How does a protein grip a surface where charged groups lie among aromatic rings? The site considered here, on a bacterial transmembrane anchor protein, is made of strands and loops that mix the two. A binder must cover the rings without leaving the neighboring charges and hydroxyls short of partners.

The target sequence is: MIANEAPFQTKEMMLVLQPNEGAEIKAAMREGDSFVFTWKAEGGAVNFDMHGEPPNAGDQFSSYWRDREQTAAHGNFIAPFDGAHGWYWSNKGTQPVTVIVRVSGFFEKLYRP

The starting binder is a nanobody: EVQLVESGGGLVQPGGSLRLSCAASGFIFSFSKISWVRQAPGKGLEWVSYIDLYDDLTNYADSVKGRFTISRDNSKNTLYLQMNSLRAEDTASYYCARSRVSSPYFDVWGQGTLVTVSS

Folding the sequences together gives this model.
């Protein structure tokens, strides 16, 4: 077994998105760090973009997965580079939506940027 | 280097209209919002409106809903604030500012454009 630099951990975070709001949650990761994730939306569907940004990237980002009008997504992720890797969700509906994301694996922290 | 430059301010009578422009030199990051923020003489900053650049989500302060419209030109690095039914209370310097969609901090500010609503 090869131990990662970041500790193994499980974190859960919650966002409330009012109509016409978007927000991000990001994990700080080194190249090769990995996690499994699930997120769910309650109260309505959301659009999302899962992406990564290197440090000091300016406008550069890598979009891994985007979709519209979803209520959940699940998967595993291996960071292809050092940086911030996470999700943008947006609520184009008319009611508040709660997004709950759970991440389990190797990362430095899970945060709202 | 990213810069924001506002234009379109001036003197207008109550009930009149103006359109402000916010021209960006450089790029606009997709997971950002551009806000219009105003400062009336002798007062603090008041948020007016924003547009989220990823999904074009718009929001407005209650004081301007129905009178102001934020938009952007997809072919240009330019955003607009259409201001209709202007009131004396709308007199202010108007700034555009960029932030990340989740951030409370603006990382780029324009220099502002003065709007005076007076009879």

Residues are numbered sequentially along each chain, not by an antibody scheme. All structures and binding outcomes here are computed, not measured. Each mutant is compared with the template, the best design up to that point.

Q: What happens with D to Y at position 55, in the binder's CDR2?

A: The change is predicted to diminish binding greatly. D55 hydrogen-bonds to the target's N47 and S90, forms a salt bridge with R68 and rests against K92. The mutant cannot be placed reliably, perhaps because a bulky ring fits poorly in this polar spot.

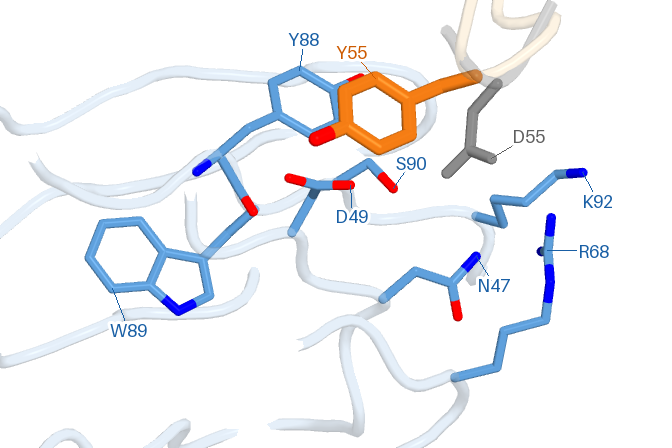
D to Y at position 55, laid onto the template's pose near target N47, R68, S90 and K92, with the old side chain gray, the new one orange and target residues blue. Throughout, dashed lines are the polar contacts of just the one model drawn; the text follows the consensus of the predictions, so the two can differ.

Q: What about D to N at position 52, also in CDR2?

A: Predicted binding is greatly diminished. D52 hydrogen-bonds to the target's Y88, and the mutant finds no dependable binding position. Asparagine can form hydrogen bonds too, so that contact alone does not explain the loss.

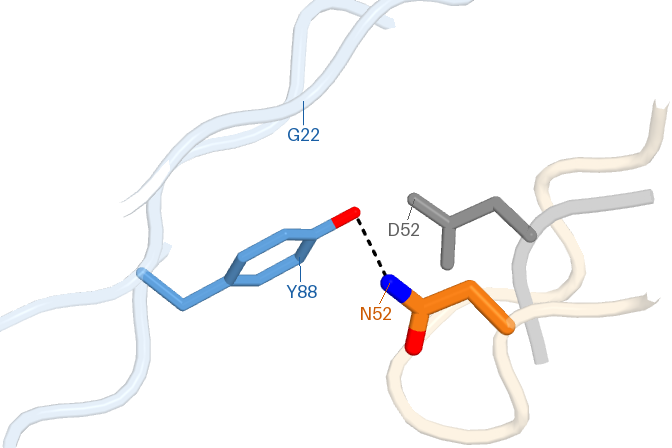
D to N at position 52, with target G22 and Y88.

Q: How does the binder fare with I to E at position 28 in CDR1, plus Y to F at position 54 and T to D at position 58 in CDR2?

A: Together they are predicted to diminish binding sharply. I28 and T58 only graze the target's D59 and N20, respectively, whereas Y54 hydrogen-bonds to D49 and R66 and lies against them and Y88. The mutant's placement is uncertain. Losing the tyrosine hydroxyl is a plausible cause, but the new negative charges could also be responsible.

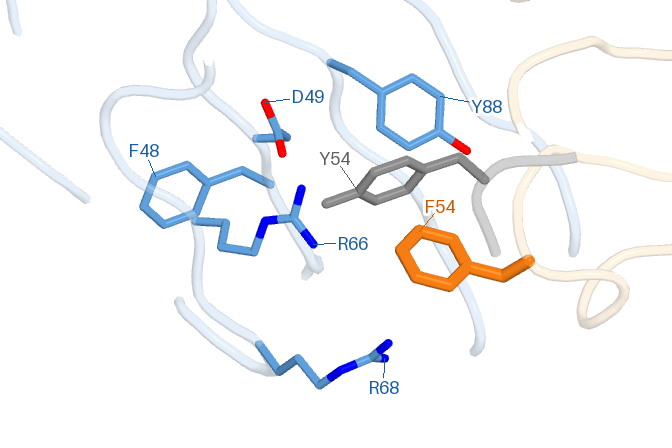
Y to F at position 54, laid onto the template's pose near target D49, R66 and Y88.

Q: What does S to D at position 102, in CDR3, do?

A: It is predicted to diminish binding greatly, and no trustworthy complex emerges. S102 brushes the target's A23, E24 and P113. Aspartate may be too large here, or be repelled by E24.

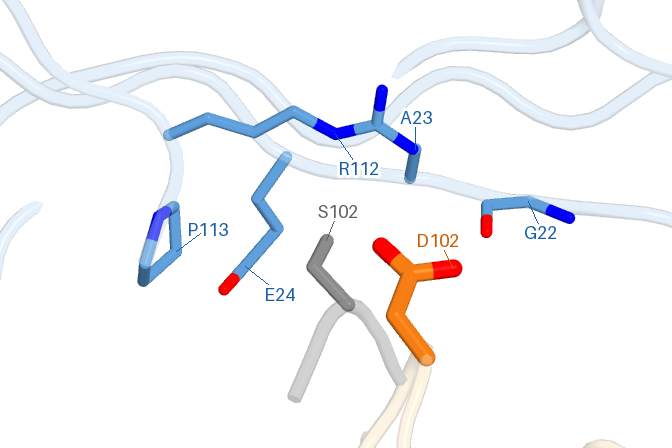
S to D at position 102, with target A23, E24 and P113.

Q: And R to N at position 100, in the same loop?

A: This change is predicted to diminish binding severely. R100 forms salt bridges with the target's E24 and E53, despite the positive K26 nearby. Short, neutral asparagine cannot supply these, which may be why the mutant has no well-defined position.

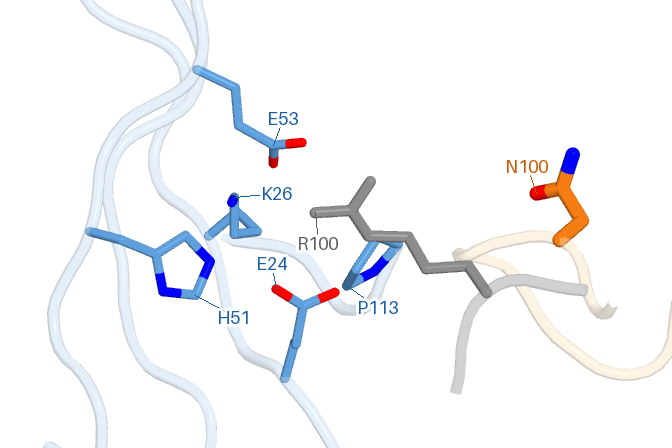
R to N at position 100, laid onto the template's pose near target E24, K26 and E53.

Q: What follows from R to L at position 100?

A: Leucine is also predicted to diminish binding greatly, and the docking is again uncertain. With polar and nonpolar replacements faring alike, arginine's reach and charge appear to matter more to E24 and E53 than any repulsion from K26 costs.

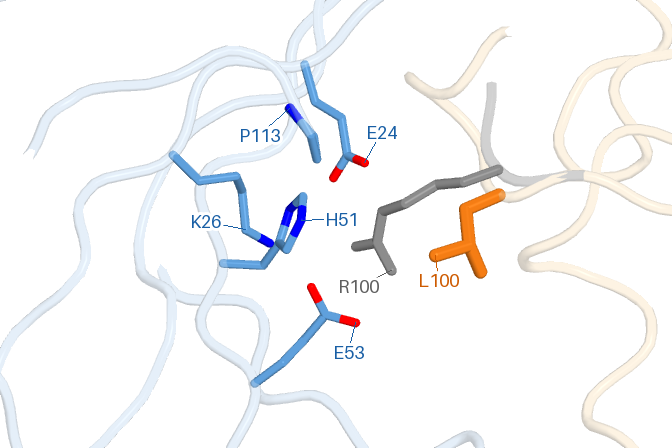
R to L at position 100, laid onto the template's pose near target E24, K26 and E53.

Q: What is the effect of F to L at position 27, in CDR1?

A: It is predicted to boost binding, and this mutant becomes the template. Leucine rests against the target's D59 as phenylalanine does, and the binder's R98 gains a salt bridge to D59. The smaller side chain may make room for that pairing.

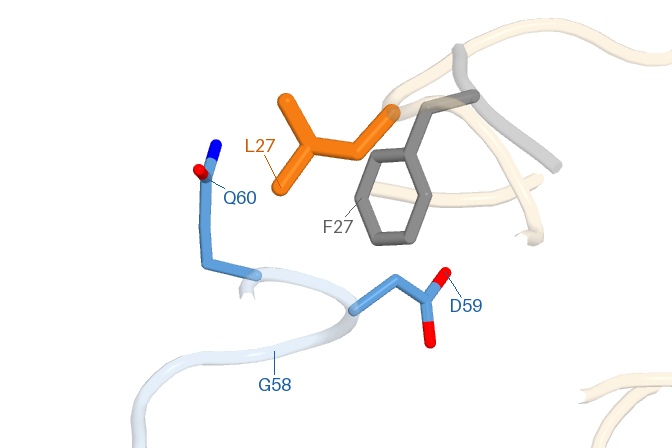
F to L at position 27, with target G58, D59 and Q60.

Q: What about F to S at position 29, further along CDR1?

A: The change is predicted to boost binding and joins the template. F29 simply leans on the target's D59, while S29 keeps that contact and adds a hydrogen bond through its backbone. The binder's S102 gains a hydrogen bond to target E24, although R100 loses its salt bridge there and D52 lies less closely against target Y88. A small polar residue seems to suit this acidic loop.

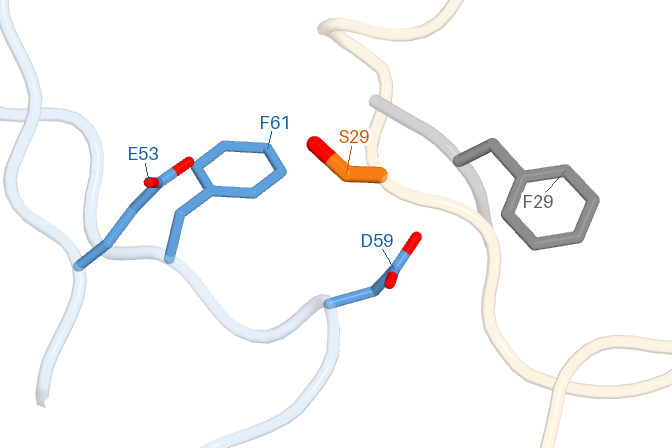
F to S at position 29, with target E53, D59 and F61.

Q: How does F to Y at position 31, in CDR1, turn out?

A: It is predicted to diminish binding greatly. F31 nestles against the target's D49, H51, F61 and Y88. Tyrosine keeps these contacts and hydrogen-bonds to D49, and the binder's R100 regains its bridge to E24. However, L27 loses contact with target D59, S29 loses its backbone bond to D59, and S30 leaves F61. Accommodating the hydroxyl may displace the rest of CDR1.

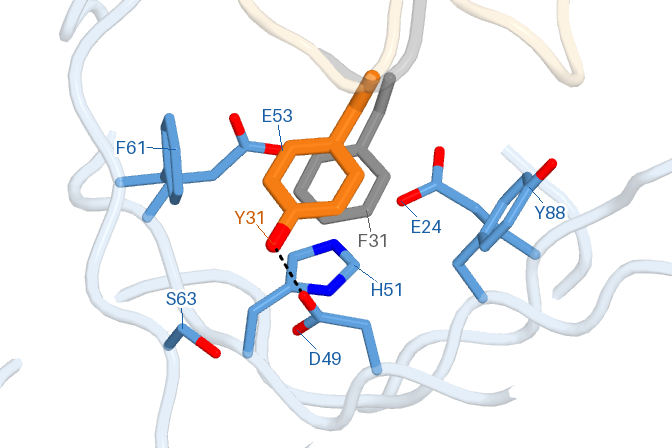
F to Y at position 31, with target D49, H51, F61 and Y88.

Q: What happens with S to L at position 102, in CDR3?

A: Predicted binding is greatly diminished. S102 hydrogen-bonds to the target's E24 and touches P113, whereas leucine lies against E21 and A23. The binder's F31 and R100 gain contacts with E24, and D52 with Y88, but V101 leaves E24 and D55 loses a backbone bond to K92. Taken with the aspartate result, this suggests a need for something small and neutral.

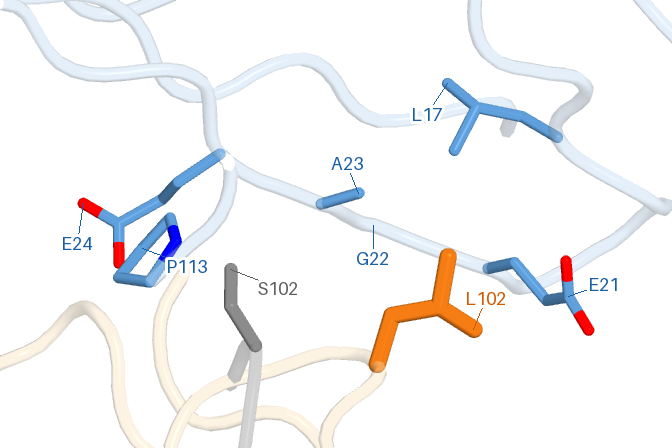
S to L at position 102, with target E21, A23, E24 and P113.

Q: What comes of S to H at position 30 in CDR1, with D to V at position 52 and T to Q at position 58 in CDR2?

A: The combination is predicted to boost binding, and all three changes enter the template. H30 keeps serine's contact with the target's F61, and also lies against D59 and hydrogen-bonds to its backbone. V52 gives up the hydrogen bond to target Y88, and Q58, like threonine, only skims N20.

Nearby, the binder's S29 trades its D59 contacts for a hydrogen bond to E53 and a backbone-to-backbone bond with G58. L27 also reaches G58, while F31 leaves D49. No single change can be credited, but this background evidently does not need aspartate at position 52.

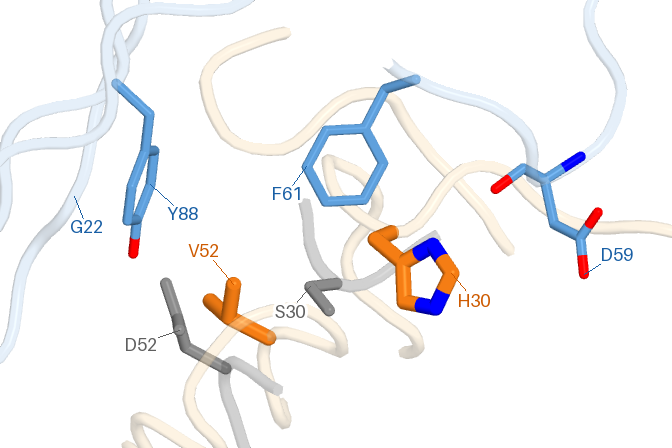
S to H at position 30 and D to V at position 52, with target D59, F61 and Y88.

Q: What does L to M at position 57, in CDR2, do?

A: It is predicted to leave binding about the same, so the template keeps leucine. Both side chains lie against the target's N20, E21 and K92. Methionine also reaches S90, but the binder's D55 loses its hydrogen bond there, possibly cancelling the gain.

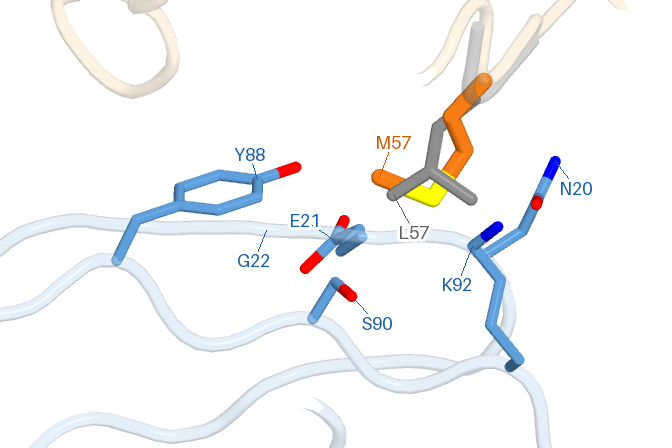
L to M at position 57, with target N20, E21, S90 and K92.

Q: And D to T at position 55, in the same loop?

A: Threonine is predicted to diminish binding greatly, leaving the mutant without a credible placement. In this template, D55 hydrogen-bonds to the target's Y88 and S90 and sits against Y88. Neither threonine nor tyrosine stands in for it, suggesting that the compact carboxylate is what suits these hydroxyls.

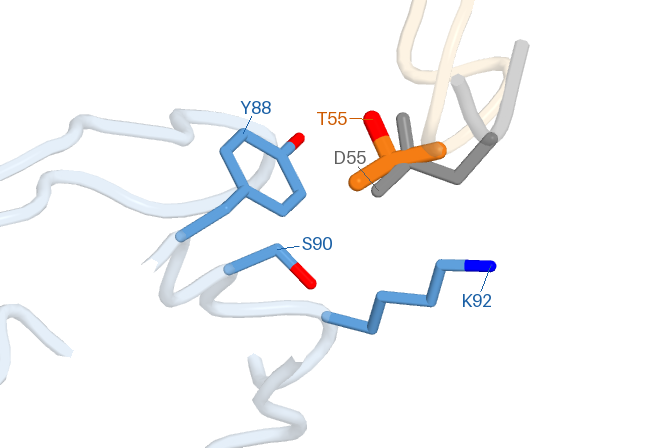
D to T at position 55, laid onto the template's pose near target Y88, S90 and K92.

Q: How does the binder fare with S to V at position 29 in CDR1, plus Y to V at position 50 and L to D at position 57 in CDR2?

A: The set is predicted to diminish binding sharply. V29 touches the target's G58 but lacks serine's bonds to G58 and E53. V50 loses tyrosine's faint contact with N20 and E21. D57 exchanges leucine's broad contact for a salt bridge with target K92. The binder's D55 also pairs with K92 and leaves Y88, while Y54 leaves F61. The blame cannot be assigned to one change.

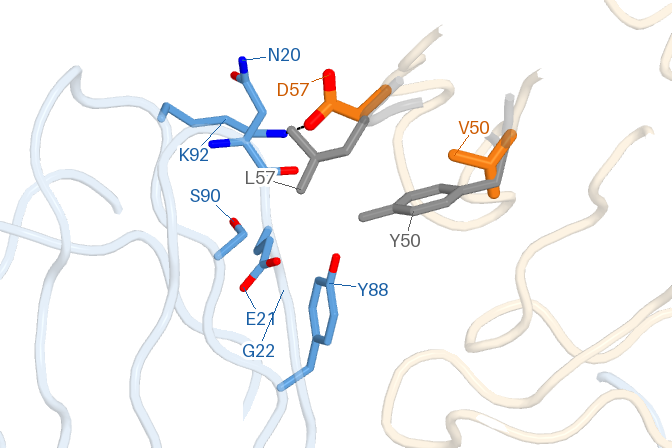
L to D at position 57 and Y to V at position 50, with target N20, E21, Y88 and K92.

Q: What is the effect of S to H at position 29, in CDR1?

A: It is predicted to diminish binding. Histidine keeps the hydrogen bond to the target's E53 and rests against it, but the backbone bond with G58 disappears, as does L27's contact there. The binder's S102 trades contact with A23 for a bond to the backbone of E24. Larger side chains at position 29 may hold CDR1 away from the target loop.

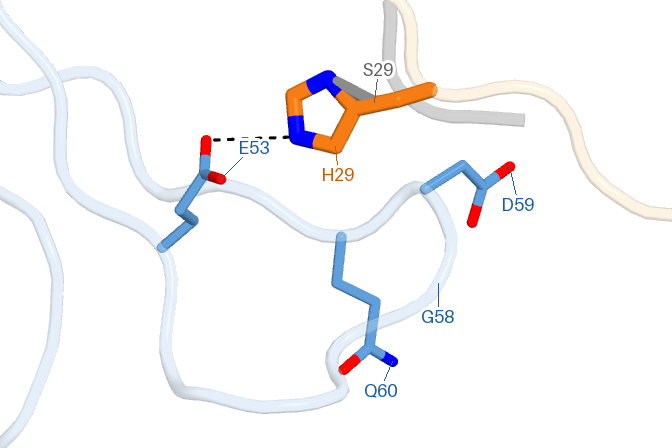
S to H at position 29, with target E53, G58 and D59.

Q: What about L to E at position 57, in CDR2?

A: This change is predicted to diminish binding. Glutamate stays against the target's N20 and forms a salt bridge with K92, but loses leucine's contact with E21. As in the mutant carrying D57, the binder's D55 pairs with K92 and leaves Y88, and Y54 leaves F61. An acid here seems to shift CDR2 away from the aromatic residues, costing more than the salt bridges repay.

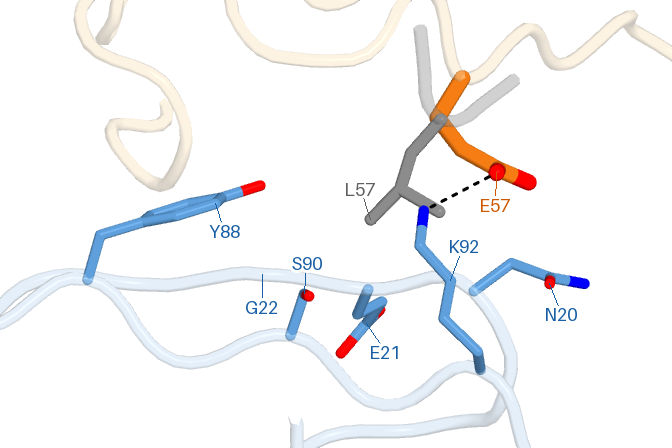
L to E at position 57, with target N20, E21, Y88 and K92.

The best design carries L27, S29, H30, V52 and Q58. It is predicted to bind far better than the starting nanobody, with a confidently modelled interface.

Its sequence is: EVQLVESGGGLVQPGGSLRLSCAASGLISHFSKISWVRQAPGKGLEWVSYIVLYDDLQNYADSVKGRFTISRDNSKNTLYLQMNSLRAEDTASYYCARSRVSSPYFDVWGQGTLVTVSS

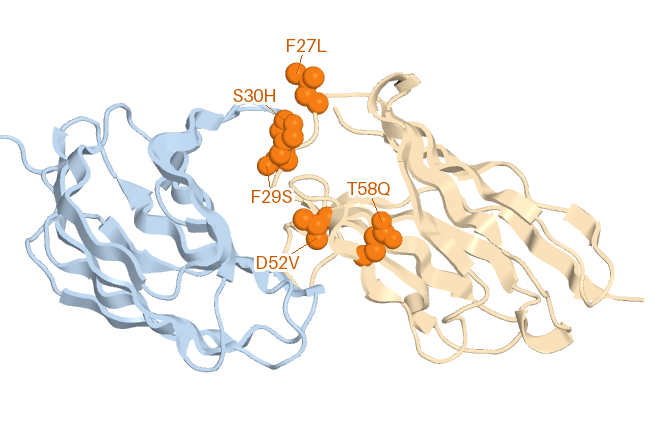
The whole final complex, with the target pale blue, the binder pale orange and side chains that differ from the start as orange spheres.

For this target, the predictions favor a binder that covers F61 and Y88 with rings: phenylalanine at position 31, and probably tyrosine at 54, which also hydrogen-bonds to target D49. They favor aspartate at 55 for the hydroxyls of Y88 and S90, arginine at 100 for E24 and E53, and leucine or methionine at 57 against N20, E21 and K92. Along the target's G58 and D59, they favor leucine at 27 and small serine at 29, with histidine at 30 supported only as part of a combination. Position 102 does best with serine.

The predictions argue against a hydroxyl on the ring at 31, bulk at 29 or 102, an acid at 57 or 102, and removing the charge at 55 or 100. A new hydrogen bond or salt bridge can accompany weaker predicted binding when neighboring residues lose their hold.